Fitting an antibody Fv to a NIPSNAP family protein

The surface this antibody covers on its target, a NIPSNAP family protein from Roseobacteraceae, is formed by helices, β-strands and the loops between them. Aromatic side chains lie there among charges of both signs. The structures and binding effects described here all come from computation, and none has been measured.

Target sequence: MIIELRKYRLKPGRREDFIQFFETTNRRVLRDAGMKVFGPMRDLEDPDVVHWARAFESLEHRETVKEAFYNGPVWA

Starting heavy and light variable domains: VH: EVQLVESGGGLVQPGGSLRLSCAASGYTSSSYLMHWVRQAPGKGLEWVGMIGRRSKKTRFNPNFKDRFTISADTSKNTAYLQMNSLRAEDTAVYYCATFDFLDPENDYWGQGTLVTVSS VL: DIQMTQSPSSLSASVGDRVTITCKSSQSHGDSDGPEIVVAWYQQKPGKAPKLLIYWNFVDLSGVPSRFSGSGSGTDFTLTISSLQPEDFATYYCQQVSSVPLTFGQGTKVEIK

Modelled complex:
């Protein structure tokens, strides 16, 4: 299993808007594409930064998930 | 820092074939999707297809499904676009790119290589 | 396939103007059970490869001035340049990035006038 750590810098004042978008929309899309998602977490010191993580079985699986993302939800 | 260099462009007659190469350097241990995008002179951008560099899985724009193939040589960090049965309308600058909208910071493009198809 | 229609095809503007470019998709979703489509915006100068300007309007992409912003959902998407600068005269493309083939709009050329 591989974990990919993500650090996003948001436009000033947009962090809470991003978190809302992530929780209501993006999380489900990413999970349906086949990844396990952790966070998002607010940076303690920088109000414009969030951290999150995603997990894959392997580097090959990571490529497959990215490819499936462009085709929409995982096919049955 | 990722760098992409296309090569293999040139003049070719209609019905001919050409293979383009996209050499990549500066990759970390992670894998990247590789895209081919073309632009005819004075025209817009057209997505040709993509390949997973490790998995070797491809997706194509249906407009090219019977004439173009995409492959990769992982040991050389190189992707290829094989173009067959070329037509005048295939004249374009061909770019390779690693853009990936799960990772928007990975917007890397090569300089492009010109393919001219004329009789 | 999802078609992307940009408007206008070209425009003339002065430095300091607010510029708005629109992109309309033929569908709101890549799959009827899937999420709404996502649109990216690119800037391209003559003889150069495209450069990503906007993917998610929330994310601050390195090297992209704050005057560039994106908006829209469903089938209607907009790129706005709040105060046009001399270096912003270029061609702009939208791209849907949710479903293969990853189609581009036909482009909008922004010229100085």
């Amino acid at each position: 299993m591989i974990i990919e750590l993500r650090k996003y810098r948001l436009k000033p004042g947009r962090r809470e808007d991003f978190i809302q978008f992530f929780e209501t929309t993006n999380r489900r899309v990413l999970r349906d594409a086949g990844m396990k998602v952790f966070g998002p977490m607010r940076d303690l010191e920088d109000p414009d930064v969030v951290h999150w993580a995603r997990a894959f079985e392997s580097l090959e699986h990571r490529e497959t998930v990215k490819e499936a993302f462009y085709n929409g939800p995982v096919w049955a | 820092e990722v760098q992409l260099v296309e090569s293999g462009g040139g003049l070719v007659q209609p019905g001919g074939s050409l293979r383009l190469s996209c050499a990549a350097s500066g990759y970390t241990s992670s894998s990247y999707l590789m895209h081919w995008v073309r632009q005819a002179p004075g025209k817009g951008l057209e997505w040709v297809g993509m390949i997973g560099r490790r998995s070797k899985k491809t997706r194509f724009n249906p407009n090219f499904k019977d004439r173009f193939t995409i492959s990769a040589d992982t040991s050389k960090n190189t992707a290829y676009l094989q173009m067959n049965s070329l037509r005048a309308e295939d004249t374009a600058v061909y770019y390779c790119a690693t853009f990936d909208f799960l990772d928007p910071e990975n917007d890397y493009w090569g300089q492009g290589t010109l393919v001219t198809v004329s009789s | 396939d999802i078609q992307m229609t940009q408007s206008p095809s070209s425009l003339s503007a002065s430095v300091g103007d607010r510029v708005t470019i629109t992109c309309k998709s033929s569908q709101s979703h890549g799959d009827s059970d899937g999420p709404e489509i996502v649109v990216a915006w690119y800037q391209q100068k003559p003889g150069k490869a495209p450069k990503l300007l906007i993917y998610w309007n929330f994310v601050d992409l390195s090297g992209v001035p704050s005057r560039f912003s994106g908006s829209g959902s469903g089938t209607d998407f907009t790129l706005t340049i709040s105060s046009l600068q001399p270096e912003d005269f270029a061609t702009y493309y939208c791209q849907q990035v949710s479903s293969v083939p990853l189609t581009f709009g036909q482009g909008t050329k922004v010229e100085i006038k």

Numbering runs sequentially along each chain. Antibody residues are marked heavy-chain or light-chain, and unmarked residues belong to the target. Each step is compared with the working design, the best one found up to that point.

The first step combines heavy-chain F101G with light-chain P35A and F58M. Heavy-chain Phe101 rests on Tyr70, light-chain Pro35 on Val29, and light-chain Phe58 against Arg14, Asp17, Phe18 and Phe21. The variant ranks about level and is not kept. The glycine preserves a backbone hydrogen bond to Tyr70, the alanine only grazes Val29, and the methionine meets all the old ring's partners. Neither ring seems indispensable.

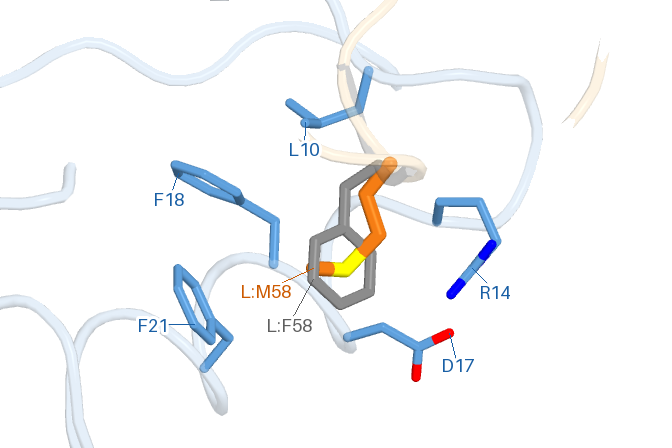
Light-chain F58M beside Arg14, Asp17, Phe18 and Phe21, with the old side chain gray, the new one orange and target residues blue. In every panel, a dashed line is a polar contact in that particular model; the text counts only contacts that most of the models share.

Light-chain G34S and V59S follow. The glycine has no stable partner, while the valine lies against Tyr8. Predicted binding is essentially unchanged, so both are dropped. Light-chain Ser59 gives up Tyr8 but forms a backbone hydrogen bond to Lys11, perhaps an even trade, and light-chain Ser34 stays unengaged.

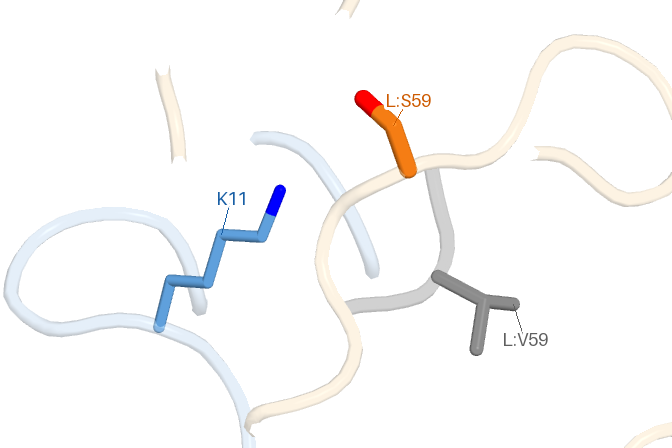
Light-chain V59S near Lys11, with the old binder laid onto the new pose.

Heavy-chain R59K and light-chain S99T alter an arginine that brushes Glu67 and Asn71 and a serine with no lasting contact. The rank holds steady, and the working design stands. The lysine hydrogen-bonds to the backbone of Glu67 and Tyr70 and touches Val74, while the threonine meets Asn71. Added contacts need not bring an advantage.

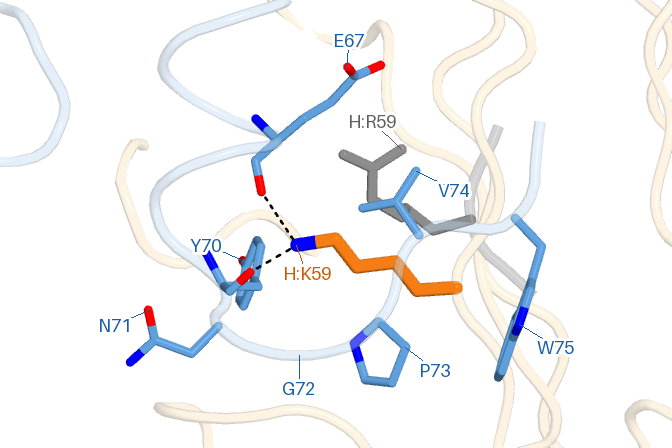
Heavy-chain R59K with Glu67, Tyr70, Asn71 and Val74.

Heavy-chain L33D replaces a leucine lying on Lys66 and Tyr70, while light-chain F58M again replaces the ring beside Phe18 and Phe21. This variant ranks much the same and is set aside. The pose shifts, the aspartate scarcely reaches the leucine's partners, and the methionine lacks the backbone bond to Lys11. A new hydrogen bond from light-chain Tyr55 to Tyr8 may partly compensate.

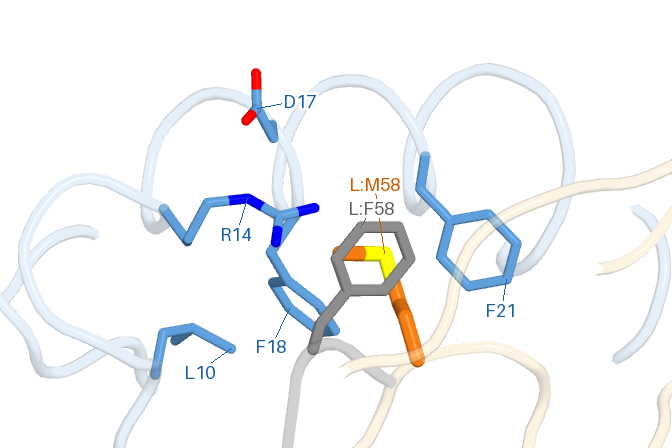
Light-chain F58M with Asp17, Phe18 and Phe21.

The next step makes heavy-chain L33K, D103G and E105T. The leucine contacts Lys66 and Tyr70. The aspartate, though close to acidic Glu4, forms salt bridges with Arg6, Arg54, Arg62 and Lys66, and the glutamate pairs with Arg6. The combination is predicted to impair binding and is discarded. No reliable pose emerges, but removing acids from a basic patch and placing a lysine near Lys66 could each be costly.

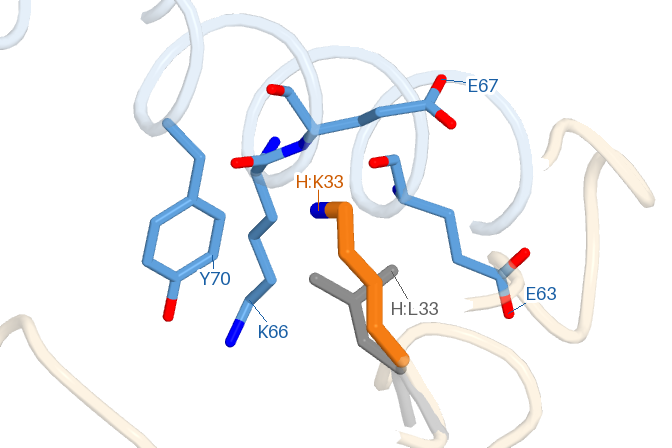
Heavy-chain L33K near Glu63, Lys66, Glu67 and Tyr70, with the variant laid onto the earlier pose.

Heavy-chain S30I and R53K change a serine that skims Arg62 and an arginine with a backbone hydrogen bond to Glu63. The ranking hardly moves, and neither is retained. The isoleucine gains a backbone bond to Arg62 as the lysine loses the one to Glu63, which may roughly cancel.

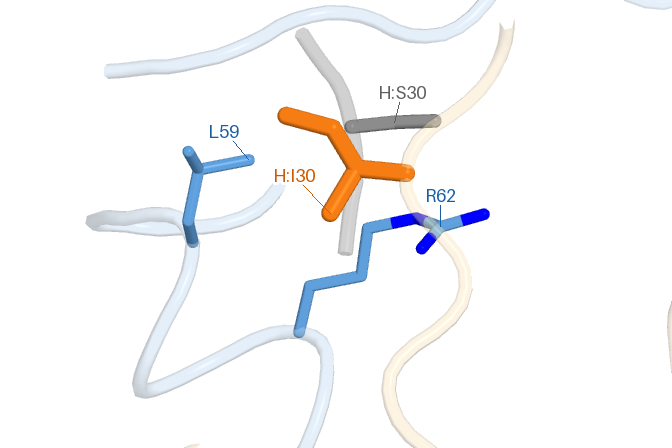
Heavy-chain S30I beside Leu59 and Arg62.

Heavy-chain S31G removes a side chain that touches Glu63, at a residue with a backbone bond to Arg62. It comes with light-chain H29L, whose histidine has no regular partner. The pair ranks better and enters the working design. Neither new residue holds a steady contact, but heavy-chain Phe101 now meets Val65 and Lys66, and heavy-chain Leu102 gains a backbone bond to Tyr8. The benefit may be an indirect resettling of the loops, and cannot be assigned to either mutation.

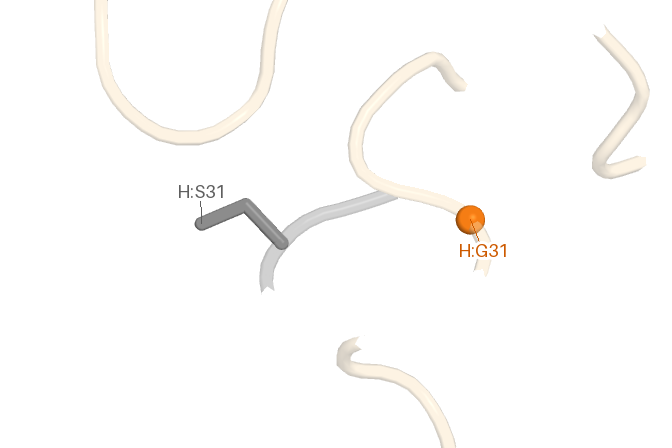
Heavy-chain S31G, with the old binder laid onto the new pose and no target residue near enough to draw.

Light-chain S32G and G34P affect two loop residues without persistent target contacts. They are predicted to impair binding and are left behind. The glycine stays free and the proline reaches Phe21 and Thr25, but heavy-chain Phe101 loses Val65 and heavy-chain Leu102 stops packing against Arg54. Altered loop flexibility may disturb the fit elsewhere.

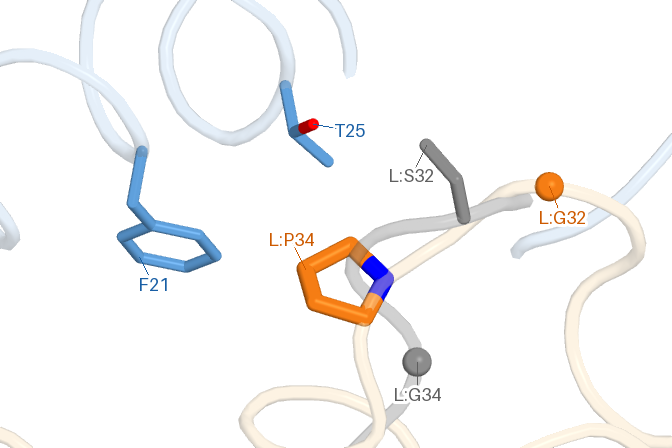
Light-chain G34P and S32G with Phe21 and Thr25.

Heavy-chain G52L enlarges a glycine just touching Glu63, and heavy-chain L102S shrinks a leucine that lies against Met35, Arg54 and Lys66, with backbone bonds to Tyr8 and Arg54. The result ranks worse and is not adopted. The serine contacts only Phe69. The new leucine settles on Glu67 while heavy-chain Leu33 loses Lys66 and Glu67, suggesting crowding, though either mutation could be responsible.

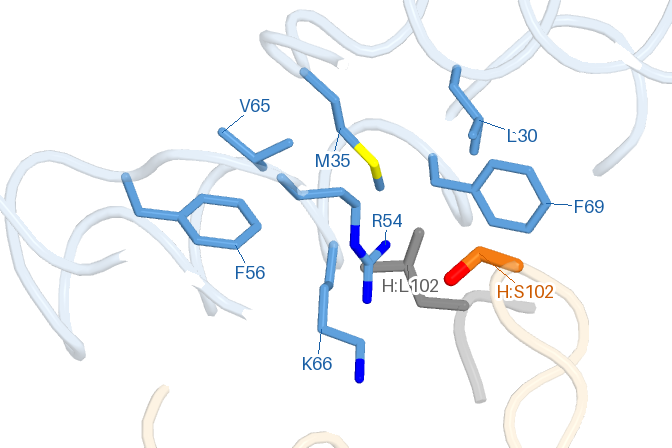
Heavy-chain L102S among Met35, Arg54, Lys66 and Phe69.

Heavy-chain G52L, at the glycine near Glu63, is then paired with light-chain L61Q, at a leucine with no steady partner. Predicted binding is impaired, and the working design remains. The glutamine makes no lasting contact, while heavy-chain Leu52 again takes Glu67 and heavy-chain Leu33 again loses its hold there. The repetition suggests that bulk at heavy-chain position 52 displaces useful neighbors.

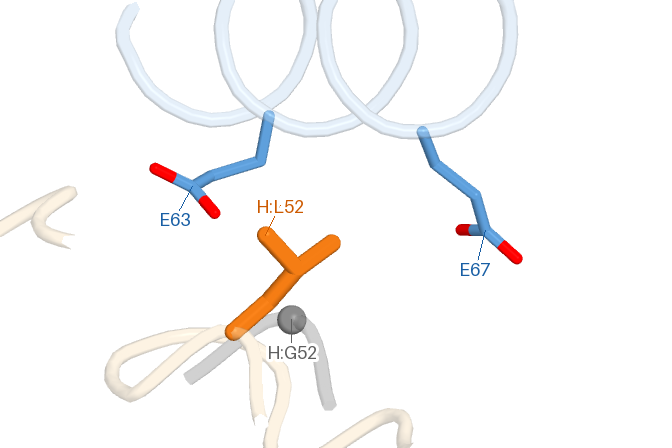
Heavy-chain G52L beside Glu63 and Glu67.

Heavy-chain Y32R and R53N replace a tyrosine resting on Arg62 and Glu63 and the arginine with a backbone bond to Glu63. The variant ranks alongside the working design without replacing it. The new arginine makes only glancing contact with Glu63, while the asparagine keeps the backbone bond, which evidently does not require arginine.

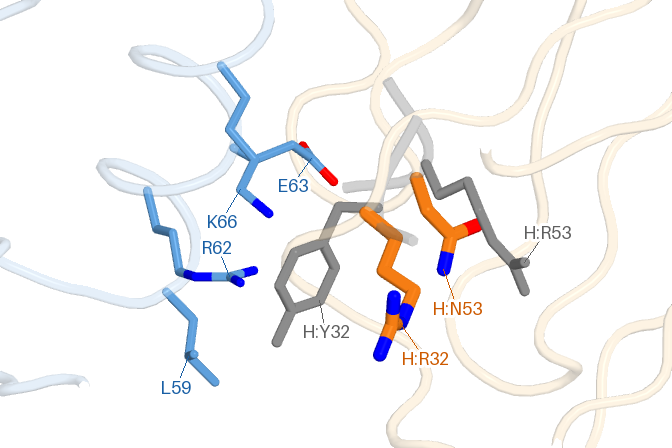
Heavy-chain Y32R and R53N with Arg62, Glu63 and Lys66.

Heavy-chain L102I reshapes the leucine on Met35, Arg54 and Lys66, and light-chain D33N neutralizes an aspartate hydrogen-bonded to Thr24. No clear change in binding is predicted, and neither carries forward. In a shifted pose, the isoleucine lies against Met35, Lys66, Phe69 and Tyr70, and the asparagine brushes Phe21 and Thr25. New packing may offset the lost hydrogen bonds.

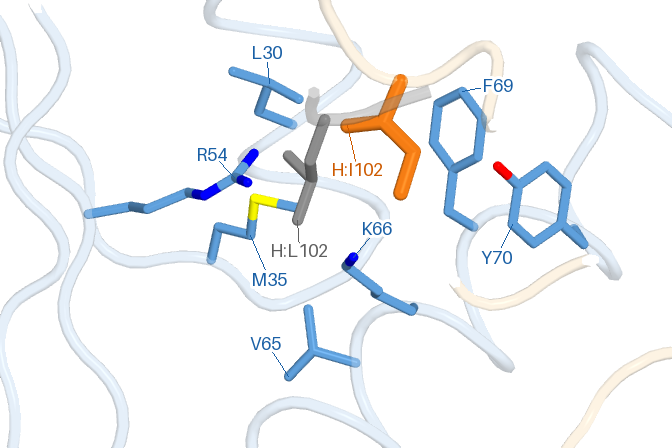
Heavy-chain L102I with Met35, Lys66, Phe69 and Tyr70.

Light-chain D31S and D60L each remove an acid. The former aspartate has no fixed partner; the latter pairs backbone to backbone with Arg9 and lies along Arg9, Leu10 and Lys11. This variant ranks far worse and is rejected. It yields no dependable pose to inspect. Losing negative charge beside Arg9 and Lys11 is a plausible cause, but the two mutations are not separated.

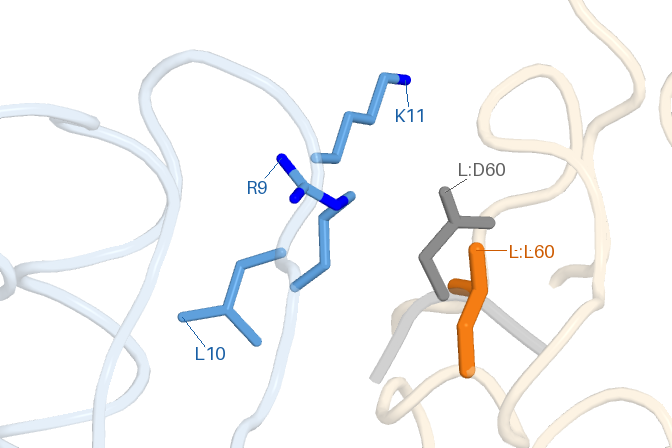
Light-chain D60L with Arg9, Leu10 and Lys11.

Light-chain G30L and S99G change a glycine without stable contacts and a serine lightly touching Tyr70, Asn71 and Gly72. Together they rank worse and are dropped. The leucine finds no partner, the new glycine just reaches Tyr70, and heavy-chain Phe101 loses Val65. These small differences do not clearly explain the decline.

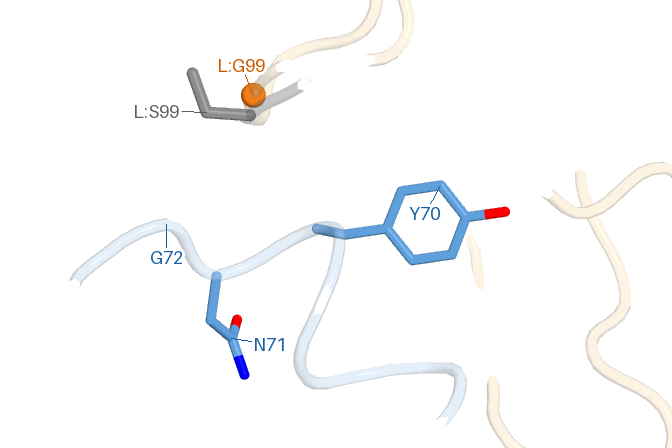
Light-chain S99G near Tyr70, Asn71 and Gly72.

Heavy-chain R59K returns with light-chain G30E and F58I. The arginine now forms a salt bridge with Glu67 and a hydrogen bond with Asn71, the glycine is unengaged, and the phenylalanine occupies the Phe18 and Phe21 patch. The mutations are predicted to impair binding and are not kept. The lysine retains Asn71 but loses the salt bridge, the glutamate finds no partner, and the isoleucine misses Phe21. Shorter reach at both contact positions may contribute.

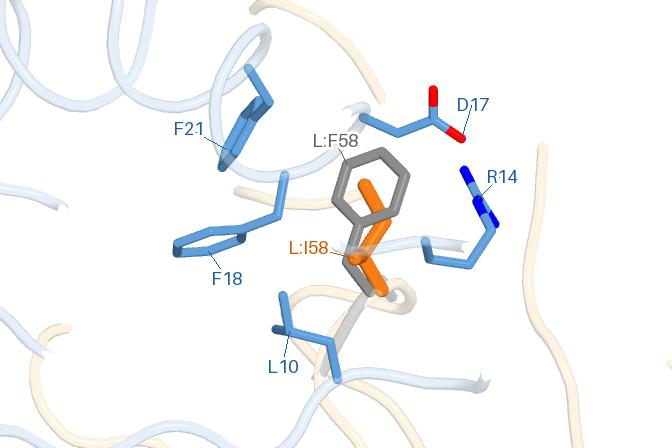
Light-chain F58I with Arg14, Asp17, Phe18 and Phe21.

Heavy-chain F99W and D103H are combined with light-chain S99E. The phenylalanine and serine both graze Tyr70, while the aspartate bridges to Arg6, Arg54, Arg62 and Lys66. The variant ranks worse and is abandoned. As in the earlier step that removed heavy-chain Asp103, no trustworthy pose is found. This points to a need for its charge, although other mutations accompany its loss both times.

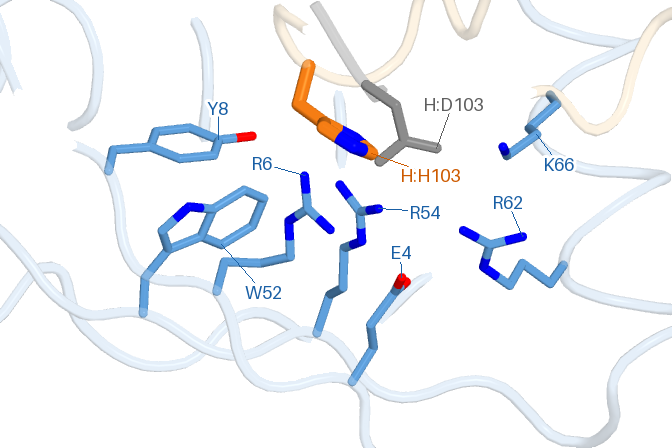
Heavy-chain D103H among Arg6, Arg54, Arg62 and Lys66, with the variant laid onto the earlier pose.

Heavy-chain F101G and L102S now come with light-chain D33R. The phenylalanine lies against Leu30, Val65, Lys66 and Phe69, the leucine against Met35, Arg54 and Lys66, and the aspartate hydrogen-bonds to Thr24. This combination ranks far better and becomes the working design. The glycine keeps the backbone bond to Tyr70, and the serine touches Met35 and Phe69 while hydrogen-bonding to Arg54. The arginine lies on Val29 and Gly72 and bonds to the backbone of Phe69. Heavy-chain Asp103 gives up Arg62 and Lys66 but gains a hydrogen bond to Tyr8.

Smaller heavy-chain residues may leave room for the light-chain arginine to reach Phe69. Since heavy-chain F101G and L102S appeared earlier in level and worse variants respectively, the gain can be credited only to the combination.

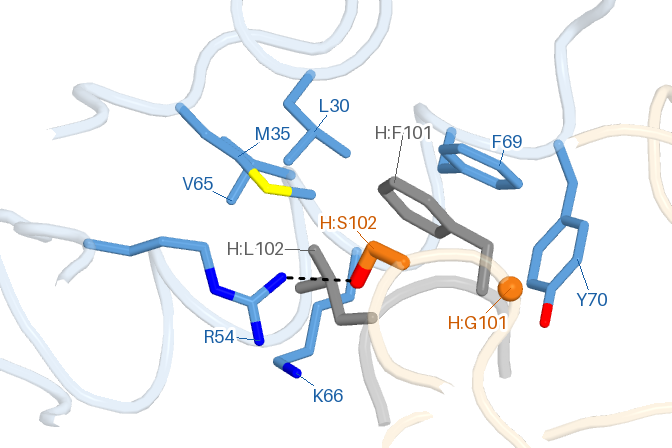
Heavy-chain L102S and F101G with Met35, Arg54, Phe69 and Tyr70.

Heavy-chain G52I and G101D are joined by light-chain D60E. The glycines respectively skim Glu63 and bond through the backbone to Tyr70, and the aspartate runs along Arg9, Leu10 and Lys11. A large impairment of binding is predicted, and none is kept. The pose shifts: the new aspartate meets Phe69, Tyr70 and Trp75, and the glutamate keeps its backbone bond to Arg9 but loses Leu10. The isoleucine hardly touches Glu67, yet heavy-chain Leu33 again loses Lys66 and Glu67. Crowding and a charge among aromatic rings may both contribute.

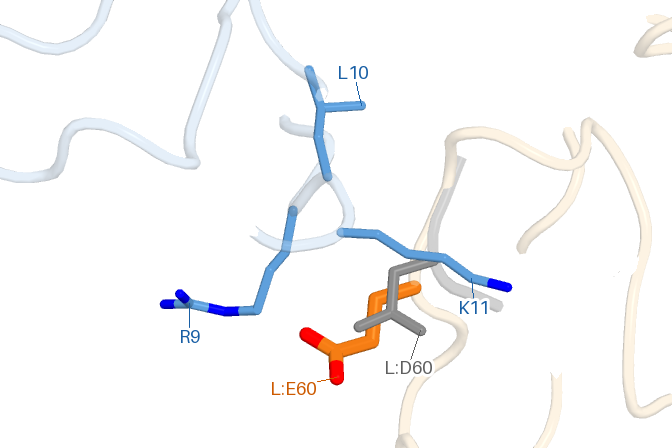
Light-chain D60E with Arg9, Leu10 and Lys11.

The best design overall carries heavy-chain S31G, F101G and L102S with light-chain H29L and D33R. It ranks far better than the start, and its predicted interface is moderately confident.

Final sequences: VH: EVQLVESGGGLVQPGGSLRLSCAASGYTSSGYLMHWVRQAPGKGLEWVGMIGRRSKKTRFNPNFKDRFTISADTSKNTAYLQMNSLRAEDTAVYYCATFDGSDPENDYWGQGTLVTVSS VL: DIQMTQSPSSLSASVGDRVTITCKSSQSLGDSRGPEIVVAWYQQKPGKAPKLLIYWNFVDLSGVPSRFSGSGSGTDFTLTISSLQPEDFATYYCQQVSSVPLTFGQGTKVEIK

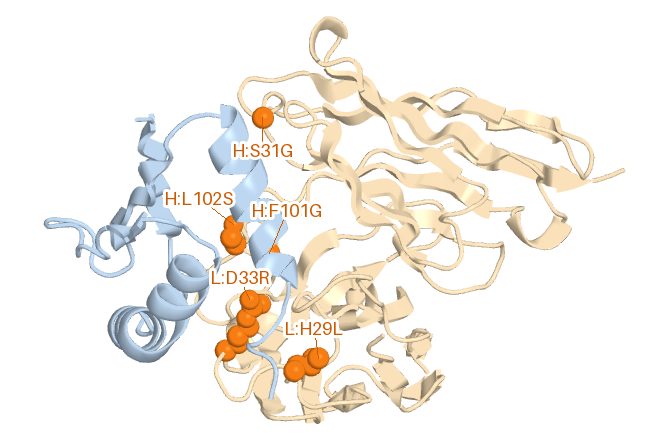
The whole final complex, with the target pale blue, the binder pale orange and side chains that differ from the start as orange spheres.

On this target, the predictions favor acids at heavy-chain positions 103 and 105, facing the basic patch of Arg6 and Arg54, and at heavy-chain position 100, facing Lys66. Heavy-chain Lys57 and Arg59 supply the opposite charge to Glu67. Light-chain Trp56 covers Tyr8, Phe21 and Trp52, while light-chain position 58 suits a hydrophobic side chain long enough to reach Phe21, either phenylalanine or methionine. That residue and light-chain Asp60 pair with the backbone of Lys11 and Arg9. Around Phe69 and Tyr70, the favored arrangement is small residues at heavy-chain positions 101 and 102 together with light-chain Arg33.

The predictions disfavor variants that enlarge heavy-chain Gly52, replace heavy-chain Asp103 or light-chain Asp60, or substitute light-chain Gly30, though each was tested only alongside other mutations.